# Design review: a minibinder for a Clostridium integrase-domain protein

The target is a Clostridium protein containing a phage integrase N-terminal SAM-like domain, and the sequence used may cover just one domain.

Target sequence: MSELRNKMKMYMELKGYSSITIKYYLRNISNFAKFYNKSPQLLGEKEINGYLYYCITEKQLTERSVNIIYSTLKLLYTKILM

The 81-residue starting binder: QDYSNMSKEELVTAGIARMKEEIRTKSPEEAPSAVLRLMEEMMSSAKNVSEEEKDEILDILFDKFPNLLGEGIEAEARKLQ

Predicted complex (target, then binder):
Amino acid sequence: MSELRNKMKMYMELKGYSSITIKYYLRNISNFAKFYNKSPQLLGEKEINGYLYYCITEKQLTERSVNIIYSTLKLLYTKILM
Amino acid sequence: QDYSNMSKEELVTAGIARMKEEIRTKSPEEAPSAVLRLMEEMMSSAKNVSEEEKDEILDILFDKFPNLLGEGIEAEARKLQ
């Protein structure tokens, strides 16, 4: 987690994200991993879809809030974990 | 308001009160960005808490106002794409 966290943080800093936005993205990754009790490297699209469904149905997040969680996970898997 | 000497608990209490005031006084279109700027001001001004404590404060505030903060962050993130 700390190596992954630092890589994500550094990437977002280079892209110009604010400190609060970076902390929010890192929190989204942590919550996703905690939900499945597994490192994100062990999770994939099935788990992403399940987590977003949980966020909509059980946490009643708006579409915009869920979109930022999806954007977090997309960034993680496409740019950080590859 | 002077955040520099506040404890973690004081910052959480002040943050919740200020976020409620922004929700009350701002339009729905303005409130998400106003609250995000407030969060940035609070965290940059807080001198009596560690970075770990700042993370804990933010976790509480994100949980308390999940849609409002998520929407503000989403709007900011779109400008970078």

The site on the target is mostly helical. Lys15 and the Gly16–Tyr17–Ser18 loop lead into a helix bearing Ser19, Ile20, Thr21, Lys23, Tyr24, Tyr25 and Arg27, with Arg64, Ser65 and Ile68 nearby. The starting binder meets it with helices 2, 3 and 4.

All structures and outcomes here come from computation, and none from experiment. Each mutant is built on the running best, initially the starting binder, and compared with it.

## 1. p.Glu71Lys

Binder Glu71, in helix 4, hydrogen-bonds to target Thr62 and touches Arg64, with a backbone hydrogen bond there too. Owing to the lysine swap, the complex is predicted to strengthen, and this mutant becomes the running best. Lys71 lies against target Arg64 despite their like charges. The binder shifts and its Asp59 gains a salt bridge to target Lys23, so the benefit may be indirect.

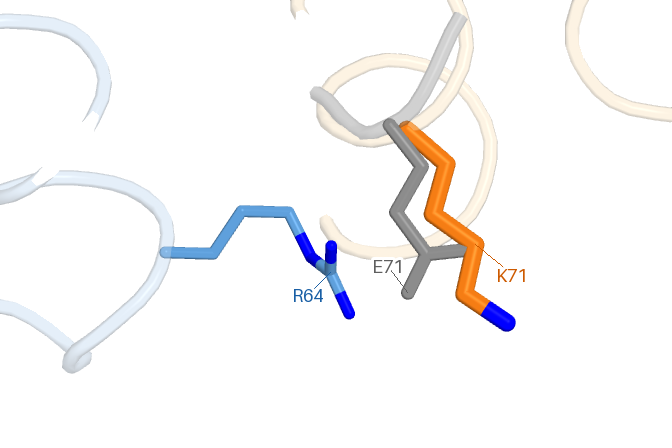
p.Glu71Lys by target Arg64, with the old binder laid onto the new pose, the old side chain gray, the new orange and the target blue. The close-ups each come from a single predicted structure, whose polar contacts are dashed; the discussion ignores those that don't recur across predictions.

## 2. p.Glu40Lys/p.Ile73Phe/p.Ala77Val

Binder Glu40, in helix 2, hydrogen-bonds to target Ser19. In helix 4, Ile73 rests on target Tyr24 and Ile68, while Ala77 grazes Tyr17 and Tyr25. The swaps are evaluated for binding, and the computed call is strongly unfavorable. No reliable pose emerges; added bulk or positive charge near a basic site may be responsible.

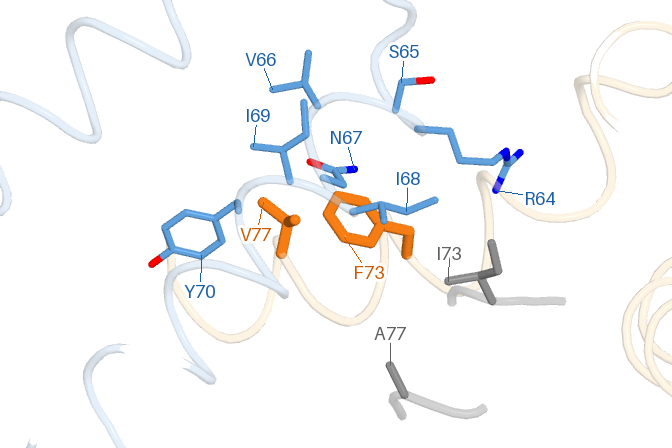
p.Ile73Phe/p.Ala77Val laid onto the earlier pose, by target Arg64 through Tyr70.

## 3. p.Arg24Ala/p.Leu58Phe/p.Glu76Asp

Binder Arg24, in helix 1, makes no lasting contact. Leu58, in helix 3, touches target Ile20 and Lys23, and Glu76, in helix 4, hydrogen-bonds to target Ser18 and Thr21. Carrying these swaps, the binder is expected to attach far less firmly. Phe58 also reaches target Tyr24 and Arg27, but Asp76 holds only Thr21, and binder Asp59 loses target Lys23 and Tyr24. The polar losses may outweigh the added packing.

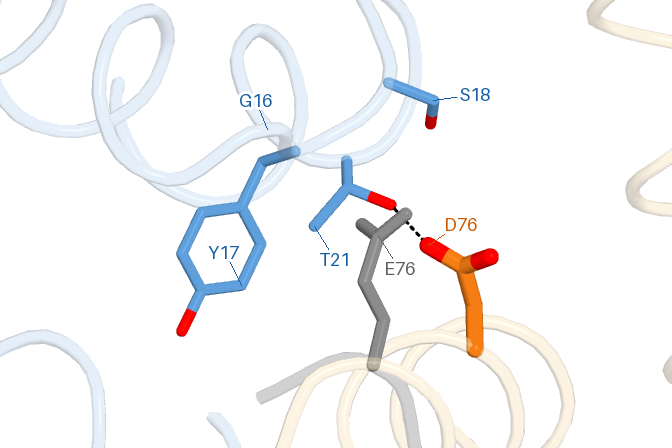
p.Glu76Asp with target Gly16, Tyr17, Ser18 and Thr21.

## 4. p.Leu80His

Binder Leu80, at the end of helix 4, sits against target Gly16 and Tyr17. Once it becomes histidine, the predicted interaction is undermined. His80 keeps both contacts and bonds to the target Lys15 backbone, while binder Gln81 leaves target Leu75. These changes do not clearly explain the decline.

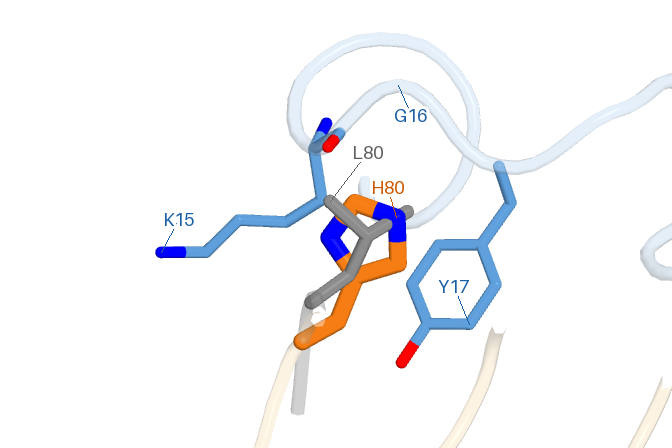
p.Leu80His with target Lys15, Gly16 and Tyr17.

## 5. p.Ile73Val

Binder Ile73 contacts target Tyr24 and Ile68. In the valine variant, the modelled interaction is greatly weakened. Val73 meets target Thr21, Tyr24 and Tyr25 but misses Ile68, suggesting that in this background the shorter side chain leaves that hydrophobic spot poorly covered.

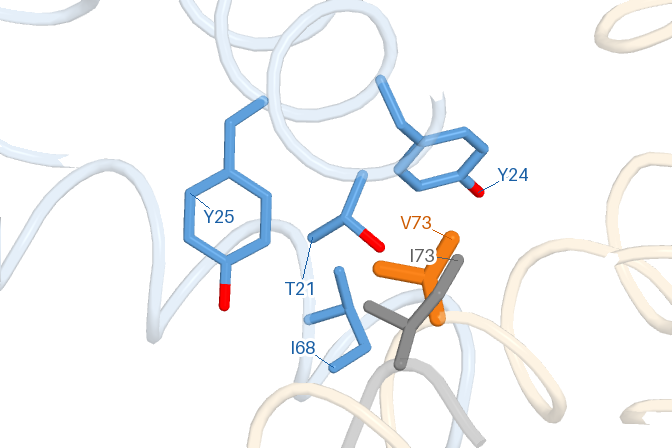
p.Ile73Val with target Thr21, Tyr24, Tyr25 and Ile68.

## 6. p.Leu58Phe

Binder Leu58 leans on target Ile20 and Lys23. Owing to phenylalanine here, the predicted complex weakens. The ring adds target Tyr24, but binder Asp59 loses its bonds to that tyrosine and to Lys23. With these neighbors, the ring may displace useful polar contacts.

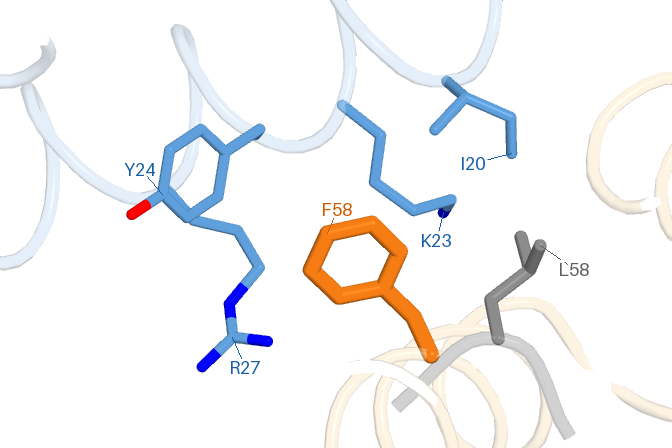
p.Leu58Phe with target Ile20, Lys23, Tyr24 and Arg27.

## 7. p.Leu36Met/p.Glu40Arg/p.Glu74Leu

In binder helix 2, Leu36 touches target Ile20 and Glu40 bonds to Ser19. Glu74, in helix 4, forms a salt bridge with target Arg64. The computed verdict on these swaps is strongly unfavorable. The binder cannot be placed with confidence, perhaps because it gives up two acids and adds an arginine opposite a basic surface.

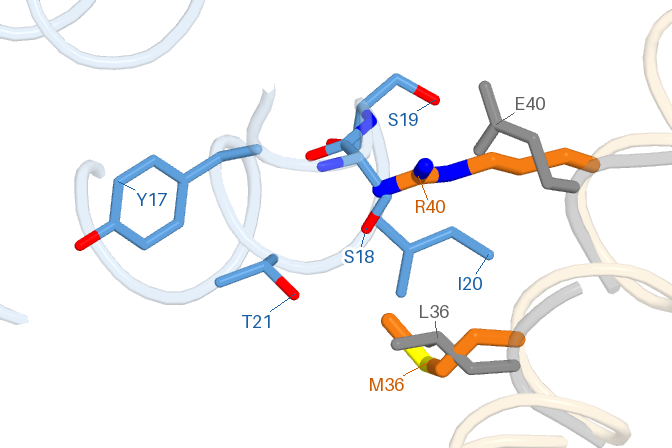
p.Leu36Met/p.Glu40Arg laid onto the earlier pose, by target Tyr17 through Thr21.

## 8. p.Leu36Met/p.Phe62Tyr/p.Gln81Leu

Binder Leu36, helix 3's Phe62 and the terminal Gln81 touch target Ile20, Tyr24 and Leu75, respectively. Carrying the three swaps, the binder is predicted to hold much less firmly. Met36 and Tyr62 keep those partners, and the new hydroxyl bonds to target Ser65, but Leu81 only brushes Tyr17. Binder Asp59 loses target Lys23 and Tyr24, which may contribute.

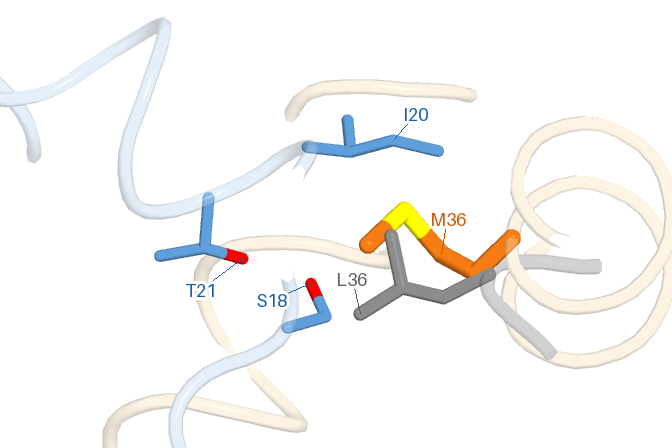
p.Leu36Met with target Ser18, Ile20 and Thr21.

## 9. p.Asp59Asn/p.Glu76Phe

Binder Asp59 pairs with target Lys23 and Arg27 and hydrogen-bonds to Tyr24, while Glu76 bonds to target Ser18 and Thr21. Once both acids are replaced, the modelled interaction is severely undermined, leaving no dependable pose. Asparagine cannot form salt bridges and a phenyl ring cannot replace those hydrogen bonds, so either swap could be responsible.

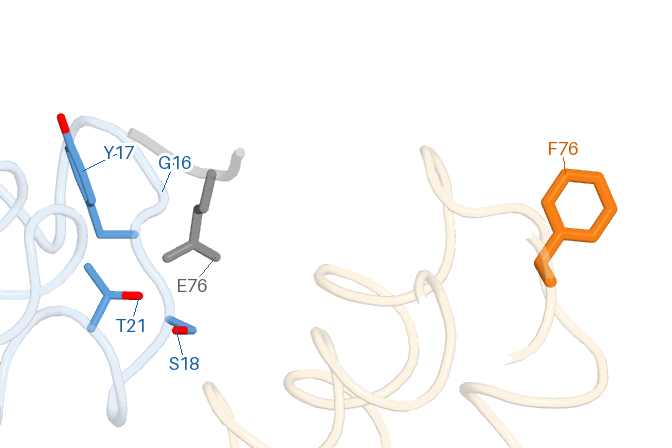
p.Glu76Phe laid onto the earlier pose, by target Tyr17, Ser18 and Thr21.

## 10. p.Glu40Gln/p.Glu76Met

Binder Glu40 bonds to target Ser19, and Glu76 to target Ser18 and Thr21. In the glutamine and methionine variant, the predicted interaction is much weakened, and the placement is uncertain. Methionine probably cannot satisfy the target's hydroxyls, though its effect is not isolated.

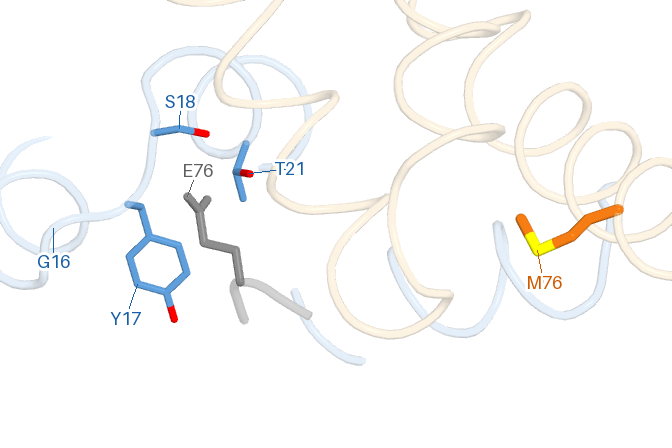
p.Glu76Met laid onto the earlier pose, by target Tyr17, Ser18 and Thr21.

## 11. p.Glu76Asp

Binder Glu76 lies along target Tyr17 and bonds to Thr21 and to both the side chain and backbone of Ser18. Owing to aspartate alone, the computed complex weakens sharply. Those hydrogen bonds survive, but binder Asp59 loses target Lys23 and binder Gln81 loses target Leu75. The contacts do not explain so large a drop.

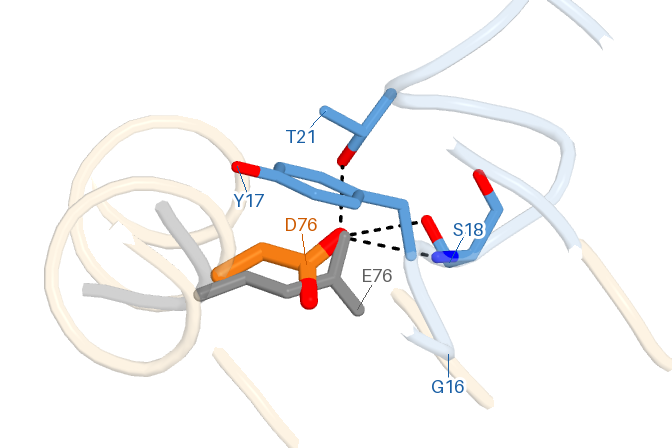
p.Glu76Asp with target Gly16, Tyr17, Ser18 and Thr21.

## 12. p.Glu40Met/p.Leu80Ala

Binder Glu40 bonds to target Ser19, and Leu80 covers target Gly16 and Tyr17. The pair of swaps is evaluated for binding, and the prediction is strongly unfavorable. Met40 moves to target Ile20, and Ala80 retains only Tyr17. Although binder Glu51 picks up target Lys23, Asp55 and Asp59 let go of it, and the gains apparently fail to offset the losses.

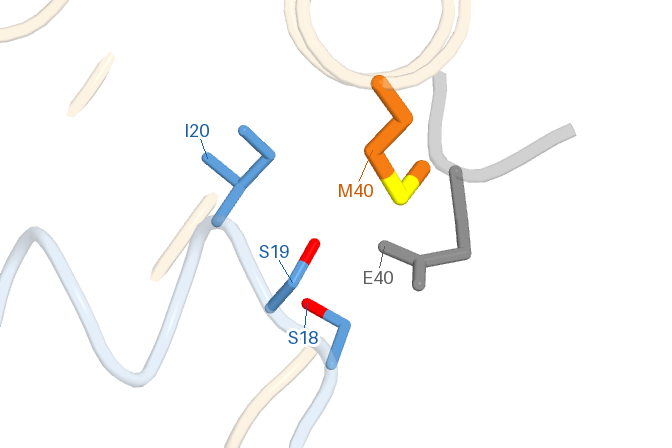
p.Glu40Met with target Ser18, Ser19 and Ile20.

## 13. p.Leu58Arg/p.Gln81Glu

Binder Leu58 contacts target Ile20 and Lys23, and Gln81 contacts target Leu75. Carrying both new charges, the binder is expected to attach far less firmly. No trustworthy pose results. Arginine plausibly suits neither the hydrophobic patch nor the nearby lysine, though Glu81 may share the blame.

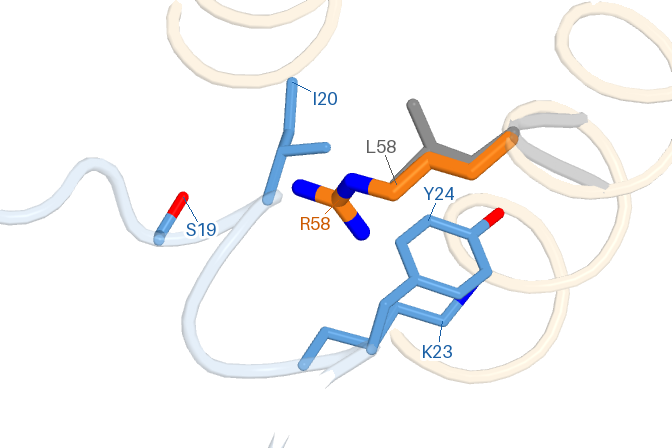
p.Leu58Arg laid onto the earlier pose, by target Ile20, Lys23 and Tyr24.

## 14. p.Met39Leu

Binder Met39, in helix 2, rests on target Ile20. Once leucine replaces it, the predicted interaction is badly undermined. Leu39 scarcely reaches Ile20, the pose moves, and binder Asp59 loses target Lys23 and Tyr24. The shorter, branched side chain seems a poor fit in these surroundings.

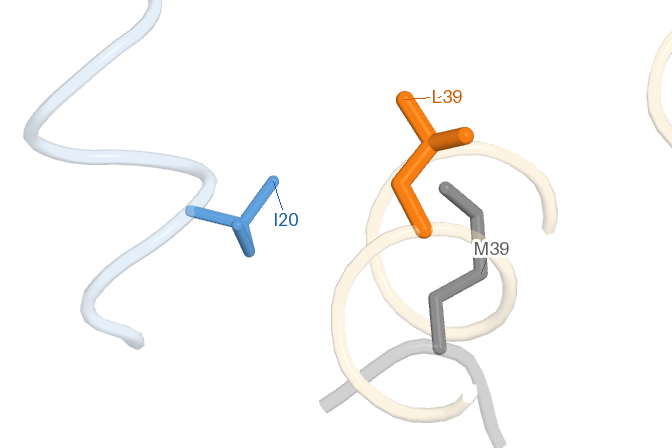
p.Met39Leu with target Ile20.

## 15. p.Glu76Asp/p.Leu80Asn

Binder Glu76 bonds to target Ser18 and Thr21, and Leu80, a turn away, covers target Gly16 and Tyr17. In the double variant, the modelled interaction is strengthened, and both swaps carry forward. Asp76 bonds to target Thr21 and the Ser18 backbone, while Asn80 touches Tyr17. Only Asn80 separates this from mutant 11, suggesting that the shorter acid depends on its neighbor at 80.

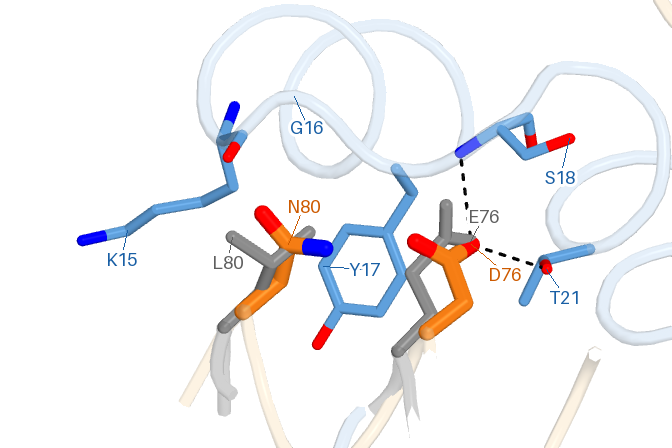
p.Glu76Asp/p.Leu80Asn with target Lys15 through Ser18 and Thr21.

## 16. p.Gly70Leu/p.Asn80His

Binder Gly70, in helix 4, hardly meets target Arg64 and Ile68, and Asn80 touches target Tyr17. Owing to these swaps, the predicted complex strengthens, giving a new running best. Leu70 nestles among target Tyr24, Arg64 and Ile68, while His80 bonds to the backbone of target Lys15 and Gly16. Filling a gap and anchoring the loop could both help.

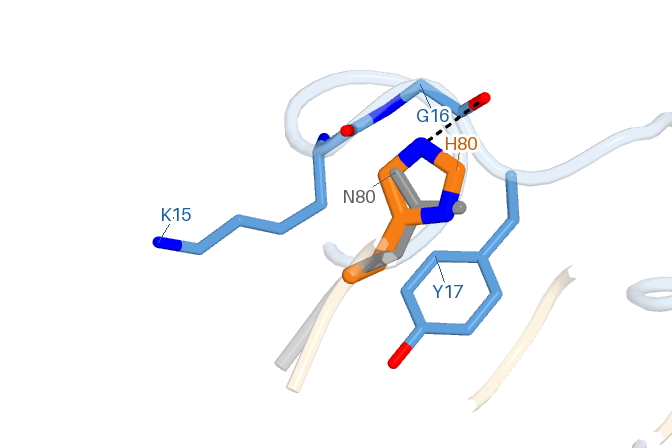
p.Asn80His with target Lys15, Gly16 and Tyr17.

## 17. p.Glu40Gln/p.Glu74Asp

Binder Glu40 now touches target Ser18 and bonds to the Ser19 backbone, while Glu74 pairs with target Arg64 and lies against it and Ile68. The computed call on these swaps is unfavorable. Gln40 adds a bond to target Ser18, and Asp74 keeps the salt bridge but loses the packing, so glutamate's length may matter at 74.

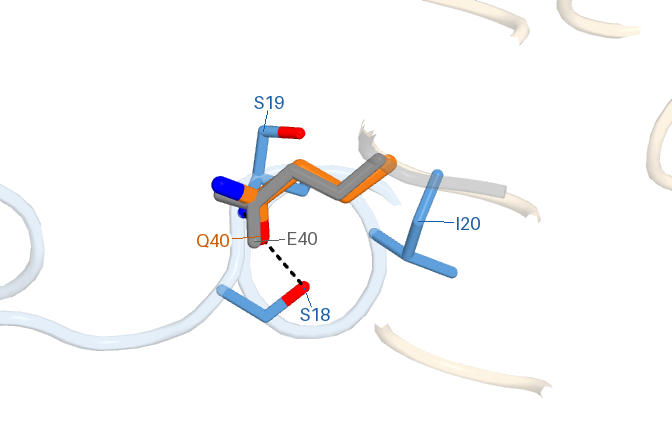
p.Glu40Gln with target Ser18, Ser19 and Ile20.

## 18. p.Met39Leu/p.Leu58Phe/p.Ile73Val

Binder Met39 touches target Ile20, Leu58 touches target Ile20 and Lys23, and Ile73 touches target Thr21, Tyr24 and Ile68. Carrying all three swaps, the binder is predicted to attach more firmly and becomes the running best. Leu39 holds target Ile20, Phe58 spans target Lys23, Tyr24 and Arg27, and Val73 keeps target Thr21 and Ile68. Each swap loses alone in an earlier background, so they may accommodate one another or benefit from intervening changes such as binder Leu70.

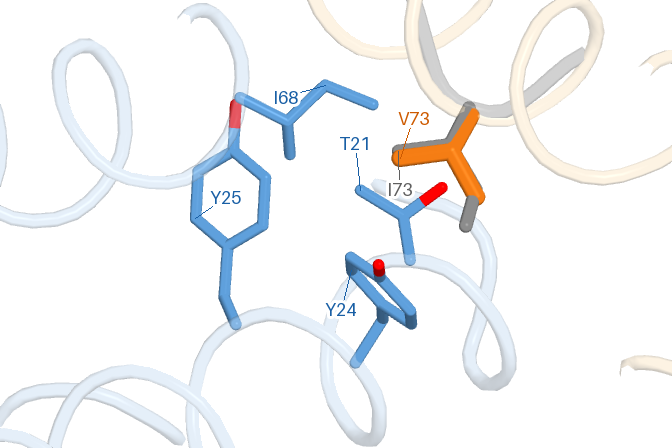
p.Ile73Val with target Thr21, Tyr24, Tyr25 and Ile68.

## 19. p.Leu70Gly/p.His80Asn

Binder Leu70 contacts target Tyr24, Arg64 and Ile68, and His80 bonds to the backbone of target Lys15 and Gly16. Once both revert, the computed interaction is severely undermined, with no reliable pose. This supports the importance of the pair without separating their roles.

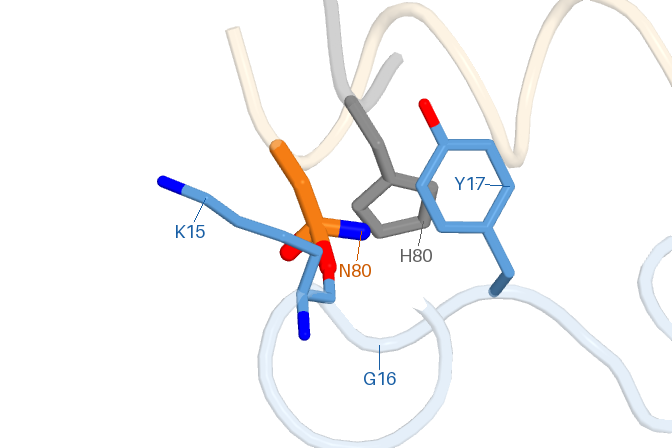
p.His80Asn with target Lys15, Gly16 and Tyr17.

## What the target wants

The overall best is mutant 18, carrying p.Met39Leu/p.Leu58Phe/p.Gly70Leu/p.Glu71Lys/p.Ile73Val/p.Glu76Asp/p.Leu80His. Its interface is confidently modelled and predicted to be far better than that of the starting binder.

Final sequence: QDYSNMSKEELVTAGIARMKEEIRTKSPEEAPSAVLRLLEEMMSSAKNVSEEEKDEIFDILFDKFPNLLLKGVEADARKHQ

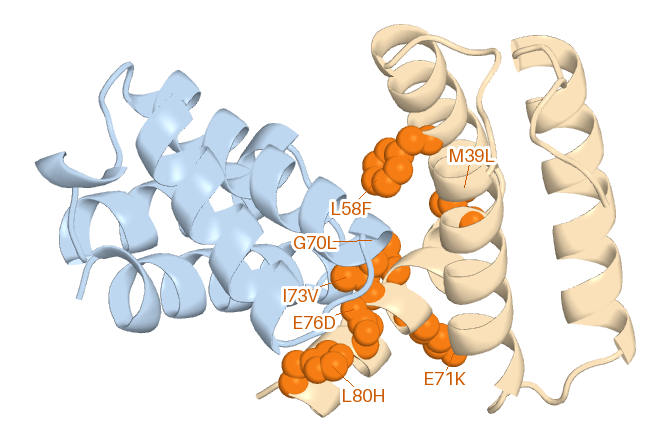
The final complex, with the target pale blue, the binder pale orange and side chains that differ from the start as orange spheres.

The predictions favor a hydrophobic center. Binder Leu36, Leu39 and Phe62 cover target Ile20; binder Phe58, Phe62 and Leu70 surround target Tyr24; and binder Leu70 and Val73 meet target Ile68. Acids line the edge, with binder Asp55 and Asp59 serving the target's Lys23 and Arg27 patch and binder Glu74 reaching target Arg64. Charge matching has limits, since lysine is favored over glutamate at binder position 71, beside that same arginine.

Around the target loop, the predictions favor hydrogen-bonding side chains: binder Glu40 for target Ser19, an acid at 76 for target Ser18 and Thr21, and His80, in company with Leu70, for the backbone of target Lys15 and Gly16.

They argue against hydrophobic residues at binder position 76, arginine at 58, and replacing Glu40, Asp59 or Glu74, although all of that evidence comes from combined swaps. Preferences at 39, 58, 73, 76 and 80 depend on the rest of the binder, so a swap predicted to hurt alone can still belong in a favorable combination.